Q: How does a small helical protein hold a site where an aromatic ring sits among acidic and polar side chains? The target is the protein required for attachment to host cells from Maricaulis, possibly just one domain of it.

Target sequence: MKKALIDTVTWLAAFDGGKALIWHNEGFDDQPNLKLVETLGIDNPPDRDQGEDRPGRFPDPAHGRSAVSETDFHQQAKARFVDDVVEYLNKACAEKKFDRLVVMAPARALGEARSQFSDALAECLIEDPVDVTNEPVDKIEKRLAGLLTG

Starting minibinder, 86 residues: MSEEELAILILLAAEEDEDEELEEIFKAIFRSFYREVKEEFRKLKEKYKDPNDPEFQKEFEEYVNRKFEKFIKILKKKIKKHKKKQ

Backbone model:
């Protein structure tokens, strides 16, 4: 004797280390219709209440090895961006914005993200280790349909 | 013209023109729509014992209308894409 089920709200998050596209599937599982909810980028991170101080502490010249390689800084920035995307998704999950989340991200980004998923998010999560951030929406829709009906 | 009448006309015109690809596009989306409507009907029968209950009928009609809106939006998008290929 359960109430009739409400439509399952499915979101899709496609991200890599530099940008994220967050979609709501307004179609059917096997005939998706993705509508953009949010775009996040390393240049436009989600709101985190970071305060008003400008970033940019100057290197301490007393450290002879203070010149961290650009590769190390770049990788740290990508990891921080992935953490910011996951924080956004954890918050949306806690606010009940979706019932199911599909994440499409390269394996390295998924590896960074996995330790950050909340328990609630992990219970409604489907992972797909692929970078589709530069793909046309039609291709992303076809891949989503395969995941949801497969 | 209502959206229901438009959907019927699109299918009938595709059949008359022998446009088999458009027929399959229509049918595939309709199968998705019908599957969800059929599942919701089953769930509502479990919730309401009498199918003549006005609340059953109201809830089912509202559900069907929402799913039909999804169907029509997808159909229109795919028709525009299909016609560009021609």
């Amino acid at each position: 004797m359960k109430k009739a089920l409400i439509d399952t709200v499915t979101w899709l998050a496609a991200f890599d280390g530099g940008k994220a596209l967050i979609w709501h599937n307004e179609g059917f599982d096997d005939q998706p219709n993705l509508k953009l909810v949010e775009t996040l980028g390393i240049d436009n991170p989600p709101d985190r209440d970071q305060g008003e101080d400008r970033p940019g502490r100057f290197p301490d010249p007393a450290h002879g090895r203070s010149a961290v390689s650009e590769t190390d800084f770049h990788q740290q920035a990508k990891a921080r961006f992935v953490d910011d995307v996951v924080e956004y998704l954890n918050k949306a999950c806690a606010e009940k914005k979706f019932d199911r989340l599909v994440v499409m991200a390269p394996a390295r980004a998924l590896g960074e993200a996995r330790s950050q998923f909340s328990d609630a998010l992990a219970e409604c999560l489907i992972e797909d280790p692929v970078d589709v951030t530069n793909e046309p929406v039609d291709k992303i829709e076809k891949r989503l349909a395969g995941l949801l009906t497969g | 013209m209502s959206e229901e009448e438009l959907a019927i006309l699109i299918l009938l015109a595709a059949e008359e023109d022998e446009d088999e690809e458009l027929e399959e596009i229509f049918k595939a989306i309709f199968r998705s729509f019908y599957r969800e409507v059929k599942e919701e009907f089953r769930k509502l029968k479990e919730k309401y014992k009498d199918p003549n209950d006005p609340e059953f009928q109201k809830e089912f009609e509202e559900y069907v209308n929402r799913k039909f809106e999804k169907f029509i939006k997808i159909l229109k998008k795919k028709i525009k894409k299909h016609k560009k290929k021609q």

A: It has to cover the ring while leaving the polar groups with partners or water. Every structure and effect here is computed rather than measured. At the start, the binder's second and third helices surround the target's loop residue Phe28, and charged side chains reach the target's Asp7, Asp30, Asp138 and Glu141. Each candidate is compared with the incumbent, the best design so far.

Q: Does I74F, in the third helix, leave binding intact?

A: No, it is predicted to impair binding. Ile74 lies against the target's Phe28, Gln31 and Asn33. The ring also reaches Gly27, and hydrogen bonds form elsewhere, but the binder's Phe71 leaves target Phe28 and its Lys77 loses target Glu141. The extra bulk may displace its neighbours.

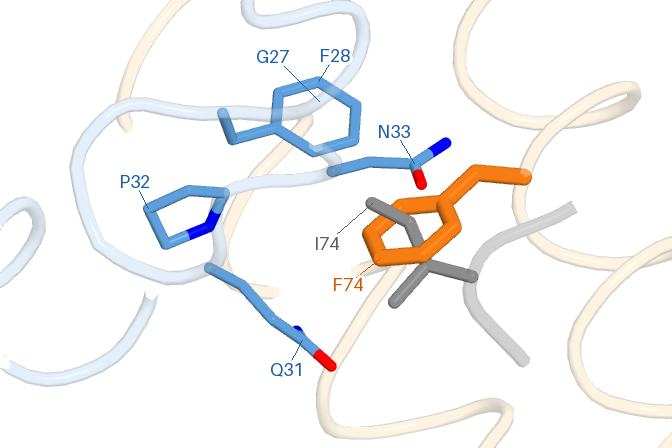
I74F near target Phe28, Gln31 and Asn33, with the old side chain gray, the new one orange and target residues blue. Dashes in these pictures mark polar contacts in a single prediction; the text follows the consensus of the predictions, so the two can differ.

Q: Would K70L, in the same helix, hurt the binder's grip?

A: Yes, it is expected to weaken binding. Lys70 forms a salt bridge with the target's Asp7 and lies along Glu26, Gly27 and Phe28. With leucine, no reliable placement emerges. The position probably needs lysine's polar tip as well as its hydrocarbon stem.

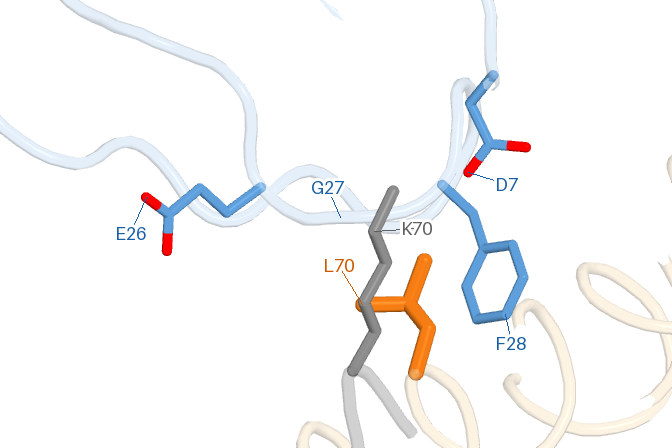
K70L with target Asp7, Glu26, Gly27 and Phe28.

Q: How would you characterise the impact of K67N with K77N?

A: The modelled bound state is greatly destabilised. Lys67 pairs with the target's Asp7, while Lys77 pairs with Glu141 and hydrogen-bonds to Asn33. Short, neutral asparagines cannot make salt bridges, and the binding position becomes uncertain. Neither swap can be blamed alone.

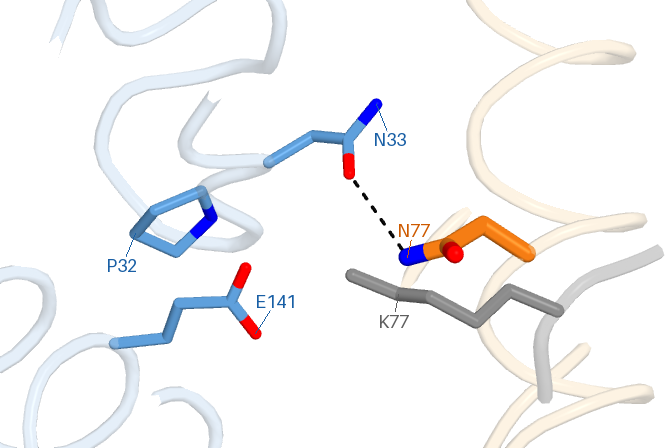
K77N with target Pro32, Asn33 and Glu141.

Q: Does binding survive A28L with K77D?

A: It is predicted to suffer. Binder position 28, in the second helix, only grazes target Gln31 with either side chain. Asp77 keeps the bond to target Asn33 but trades Glu141 for Lys35, while the binder's Lys78 takes over Glu141 and its Lys73 reaches Glu26. These new pairings apparently do not compensate.

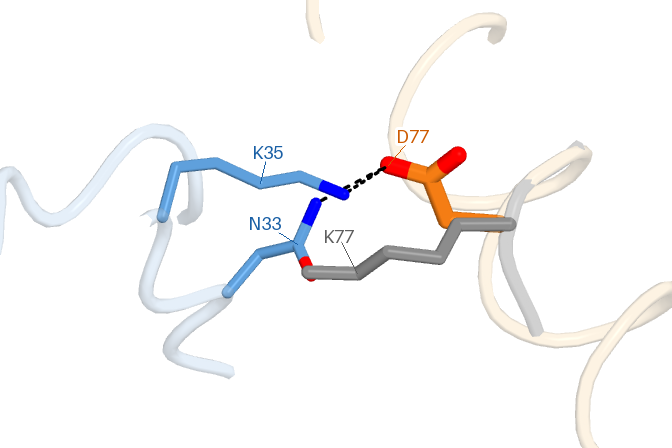
K77D with target Asn33 and Lys35, the old binder laid onto the new pose.

Q: Would K70E loosen the hold?

A: Yes, severely, in the prediction, and the binder has no dependable position. Replacing Lys70 puts a negative charge near the target's Asp7 and Glu26, so repulsion may explain why it fares worse than leucine.

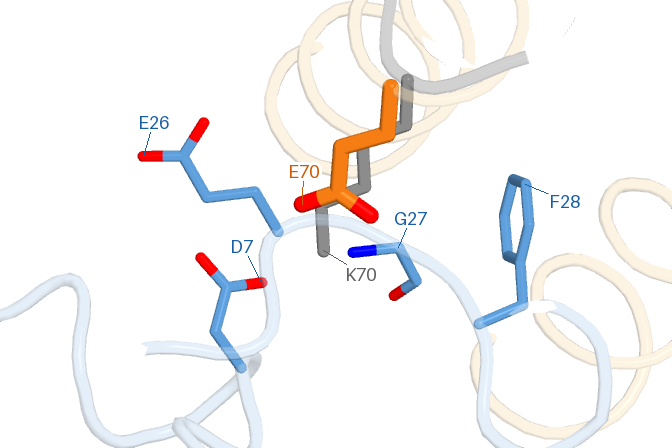
K70E with target Asp7, Glu26, Gly27 and Phe28.

Q: What do A28S and K73D together do to the bound state?

A: They stabilise it in the model, and this candidate becomes the incumbent. Ser28 hydrogen-bonds to target Gln31, which alanine only brushed. Position 73 stays marginal to target Asn33. The binder's Lys67 now meets target Phe28, and its Glu36 bonds to the backbone of target Asp29, though close to that residue's negative charge. The serine bond is a plausible contributor, but the swaps are not separated.

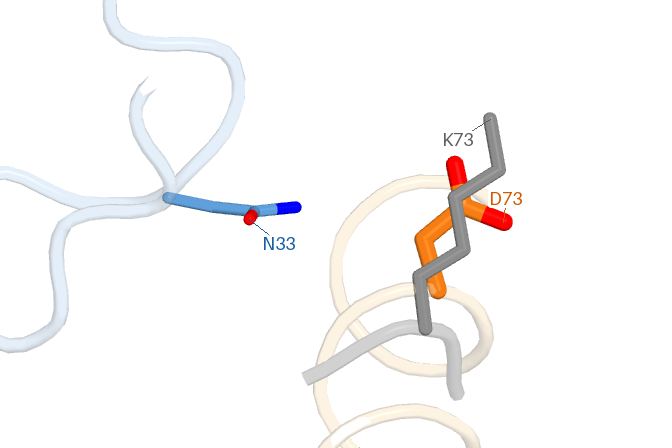
K73D with target Asn33.

Q: Does K47E, in the second helix, leave binding intact?

A: Yes, and it is predicted to improve it, so it is carried forward. Lys47 rests against the target's Leu5, whereas glutamate has no consistent partner in this candidate. The binder's Tyr63 now meets Leu5 and its Arg66 bonds to that residue's backbone. The benefit may come indirectly, from these better-suited partners.

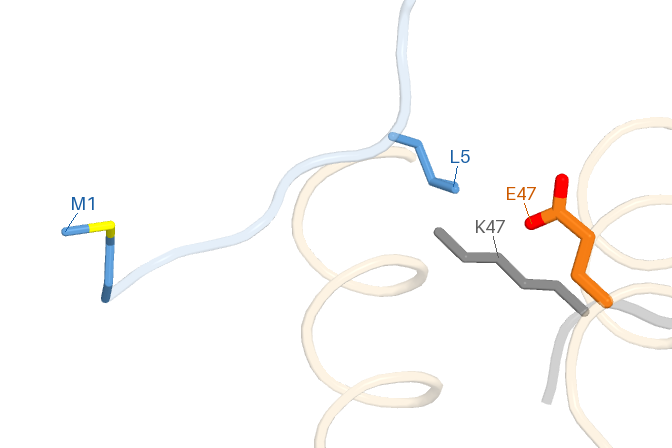
K47E with target Met1 and Leu5.

Q: Would S32D with I74S hurt the grip?

A: Yes, the computed loss is large, with no trustworthy placement. Ser32 touches target Phe28 and hydrogen-bonds to Asp30, so aspartate there would set acid against acid. Serine at 74 removes hydrocarbon that covers target Phe28, Gln31 and Asn33. Either could be responsible.

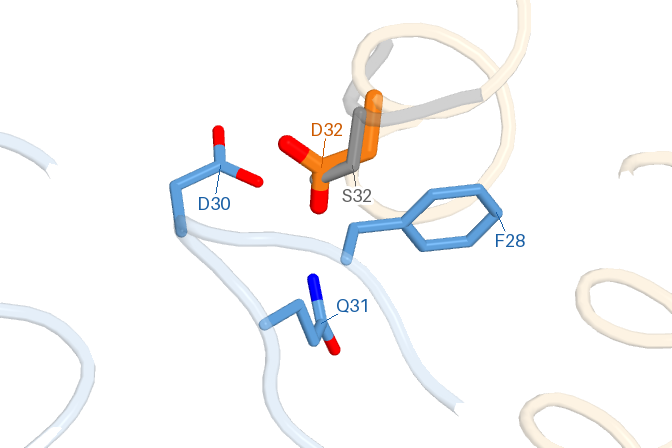
S32D with target Phe28, Asp30 and Gln31, the variant laid onto the earlier design's pose.

Q: How does the bound state respond to I29S with E55I?

A: It is predicted to be destabilised. Ile29 lightly touches target Phe28 and Gln31. Ser29 bonds to Gln31, but the binder's Ser28 loses its own bond there, so one hydrogen bond merely replaces another. Among other shifts, Arg66 replaces Lys70 as a partner for target Asp7. Position 55 makes no lasting contact either way.

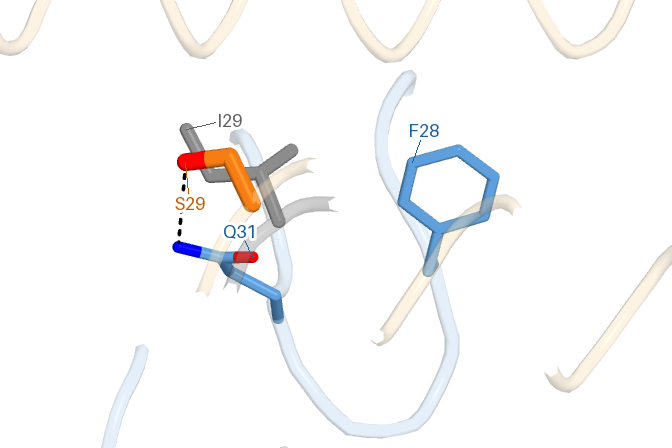
I29S with target Phe28 and Gln31.

Q: Is binding preserved with F33I, in the second helix?

A: No, it is predicted to be badly impaired. Isoleucine still touches target Phe28, but the binder's Glu36 and Arg66 lose their bonds to the target backbone, and Arg66 again replaces Lys70 at Asp7. A branched side chain probably cannot supply the ring's broad face.

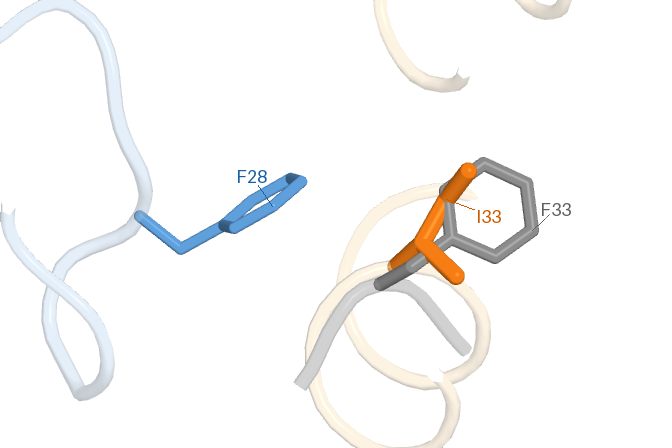
F33I with target Phe28.

Q: Would E36D with K67H weaken the hold?

A: No, predicted binding holds about steady, and the incumbent stays. The shorter Asp36 nearly withdraws from target Phe28 and loses both the backbone bond and the charge conflict at Asp29. His67 hydrogen-bonds to target Asp7 in place of a salt bridge and leaves Phe28. Losses and relief may cancel.

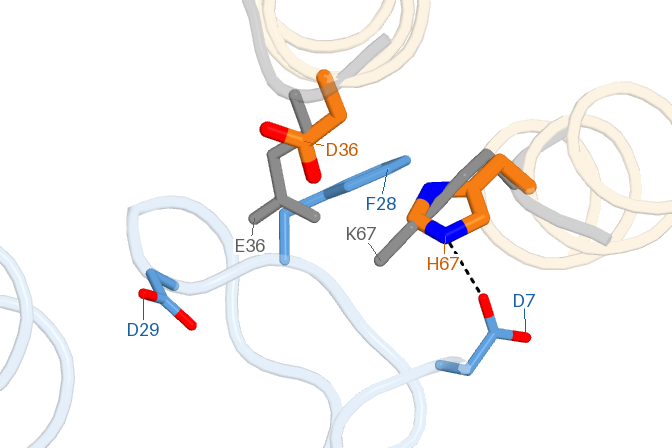
K67H and E36D with target Asp7, Phe28 and Asp29.

Q: How would you characterise the impact of F71K with K81Y?

A: The computed bound state is strongly destabilised, and its geometry uncertain. One swap puts a charge where Phe71 meets target Phe28, and the other removes Lys81's salt bridge with target Asp138. Burying a charge is usually costly, though this pair does not isolate that effect.

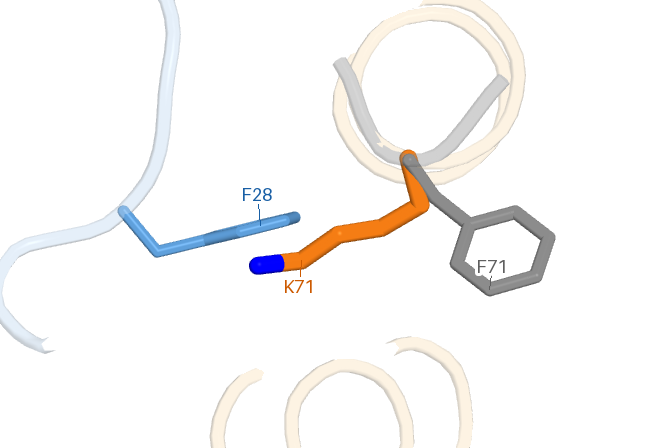
F71K with target Phe28, the variant laid onto the earlier design's pose.

Q: Does F71V alone leave binding intact?

A: No, it is expected to impair it. Valine still reaches target Phe28, while the binder's Glu40 loses target Leu5. The smaller side chain probably fills the space beside the target's ring less well.

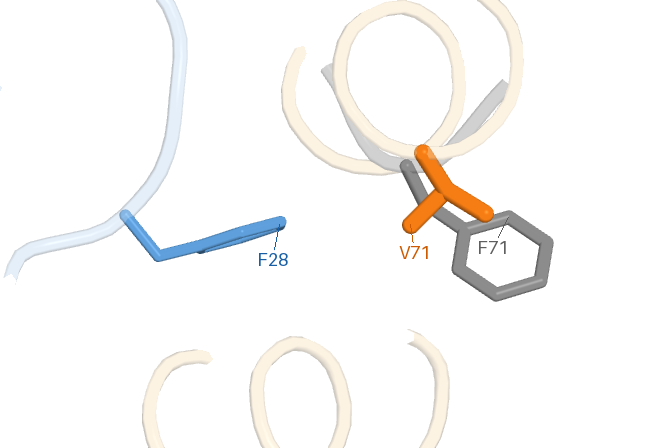
F71V with target Phe28.

Q: Would L44M, in the second helix, hurt the grip?

A: No, binding should be about the same by prediction, and the swap is not kept. Leu44 sits against target Leu5, whereas methionine just skims Ala4. The binder's Tyr63 also leaves Leu5, and its Glu40 switches from side-chain contact to a backbone bond there. This edge seems to tolerate rearrangement.

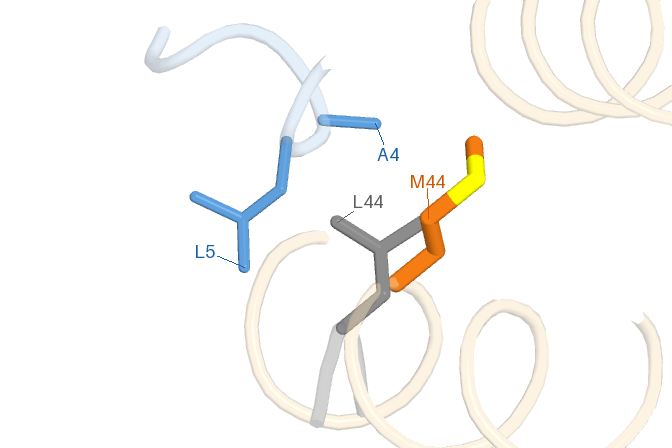
L44M with target Ala4 and Leu5.

Q: What happens to the bound state with E36V and E62K?

A: It is stabilised in the model, making this the incumbent. Val36 keeps contact with target Phe28 and gives up the backbone bond to Asp29, along with the neighbouring like charge. Position 62 loses a faint contact with target Ala4. The binder's Ile29 settles against target Gln31, and Arg66 replaces Lys70 at Asp7. An uncharged neighbour for the ring makes chemical sense, but the credit belongs to the pair.

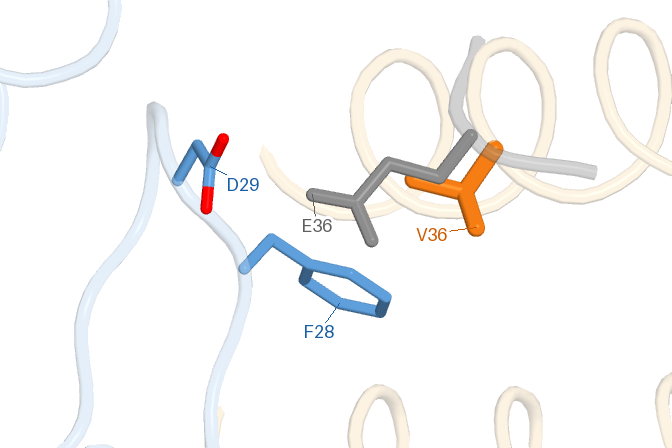
E36V with target Phe28 and Asp29.

Q: Does binding withstand E40A, in the second helix?

A: Yes, and it is predicted to improve, so the swap is kept. Glu40 lies against target Leu5, which alanine hardly reaches. No new contact explains the gain, though removing a charge from beside a greasy side chain may help.

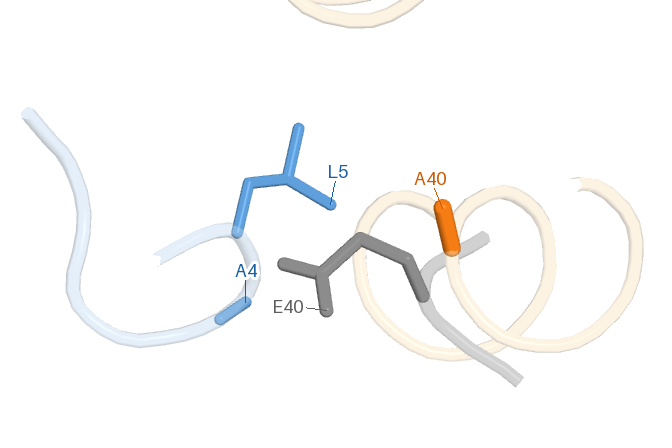
E40A with target Ala4 and Leu5.

Q: Would S32M with K70Y loosen the hold?

A: Yes, they are expected to weaken binding. Met32 touches target Phe28, Asp30 and Gln31 but loses serine's bond to Asp30. Tyr70 covers the same loop as lysine without its bonds to the backbone of target Glu26 and Gly27. The binder's Asp73 gains polar partners, while its Ser28 and Ile29 lose target Gln31. Bulk seems a poor substitute for these hydrogen bonds.

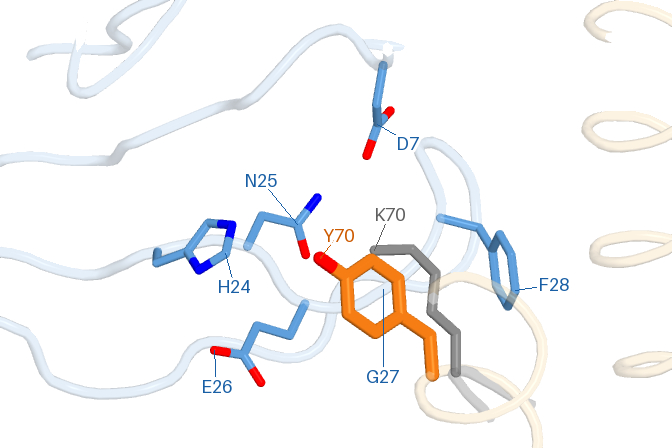
K70Y with target Asp7, Glu26, Gly27 and Phe28.

Q: How would you characterise the impact of I29V?

A: The predicted bound state is essentially unaltered, and the incumbent stays. Valine meets target Gln31 as isoleucine does, so the extra carbon appears dispensable.

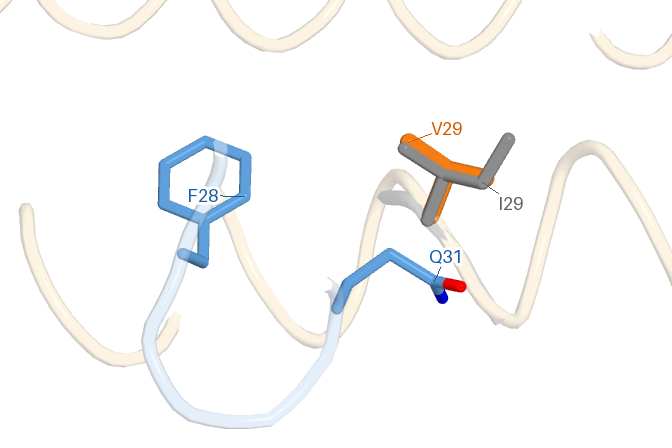
I29V with target Phe28 and Gln31.

Q: Does I74F leave binding intact on the present incumbent?

A: No, the predicted damage is large this time. The ring adds target Pro32 to isoleucine's contacts, and the binder gains hydrogen bonds to Gln31. However, its Ile29 loses target Gln31, Lys67 loses Phe28, and Lys70 loses the backbone of Glu26. Again, bulk seems to disturb the surrounding fit.

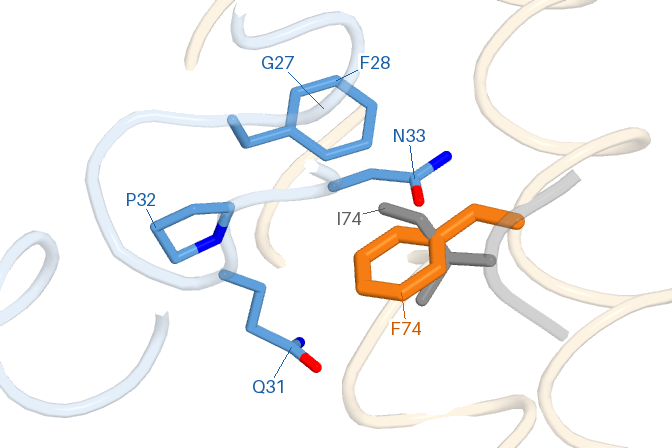
I74F with target Gly27, Phe28, Gln31, Pro32 and Asn33.

Q: Which design comes out best overall?

A: The one carrying A28S, E36V, E40A, K47E, E62K and K73D. It is predicted to bind far better than the start, with a confidently modelled interface.

Final sequence: MSEEELAILILLAAEEDEDEELEEIFKSIFRSFYRVVKEAFRKLKEEYKDPNDPEFQKEFEKYVNRKFEKFIDILKKKIKKHKKKQ

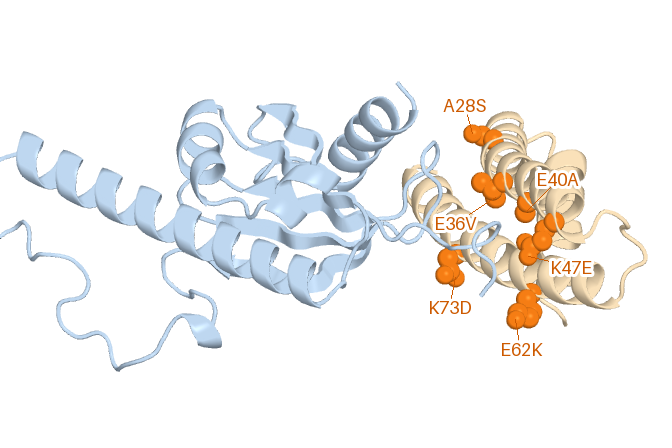
The final complex, with the target pale blue, the binder pale orange and side chains that differ from the start as orange spheres.

Q: What does this target want from a binder?

A: The predictions favor a close, largely nonpolar fit around target Phe28: phenylalanine at binder positions 33 and 71, isoleucine at 74 and valine at 36. Around that, they favor small hydrogen-bonding side chains, with Ser28 facing target Gln31 and Ser32 facing Asp30, and isoleucine or valine at 29.

Long basic side chains suit the polar rim. The binder's Lys70 bonds to the backbone of target Glu26 and Gly27, Arg66 and Lys67 pair with Asp7, Arg35 with Asp30, and Lys77 with Glu141. Near target Leu5, the favored arrangement has binder Leu44 and Tyr63 in contact, a small Ala40, and Glu47, which ends up against target Lys2.

The predictions argue against replacing Lys70, shrinking either phenylalanine or putting a ring at 74. Less certainly, since those swaps come in pairs, they discourage acids at 32 or 77 and a charge at 71.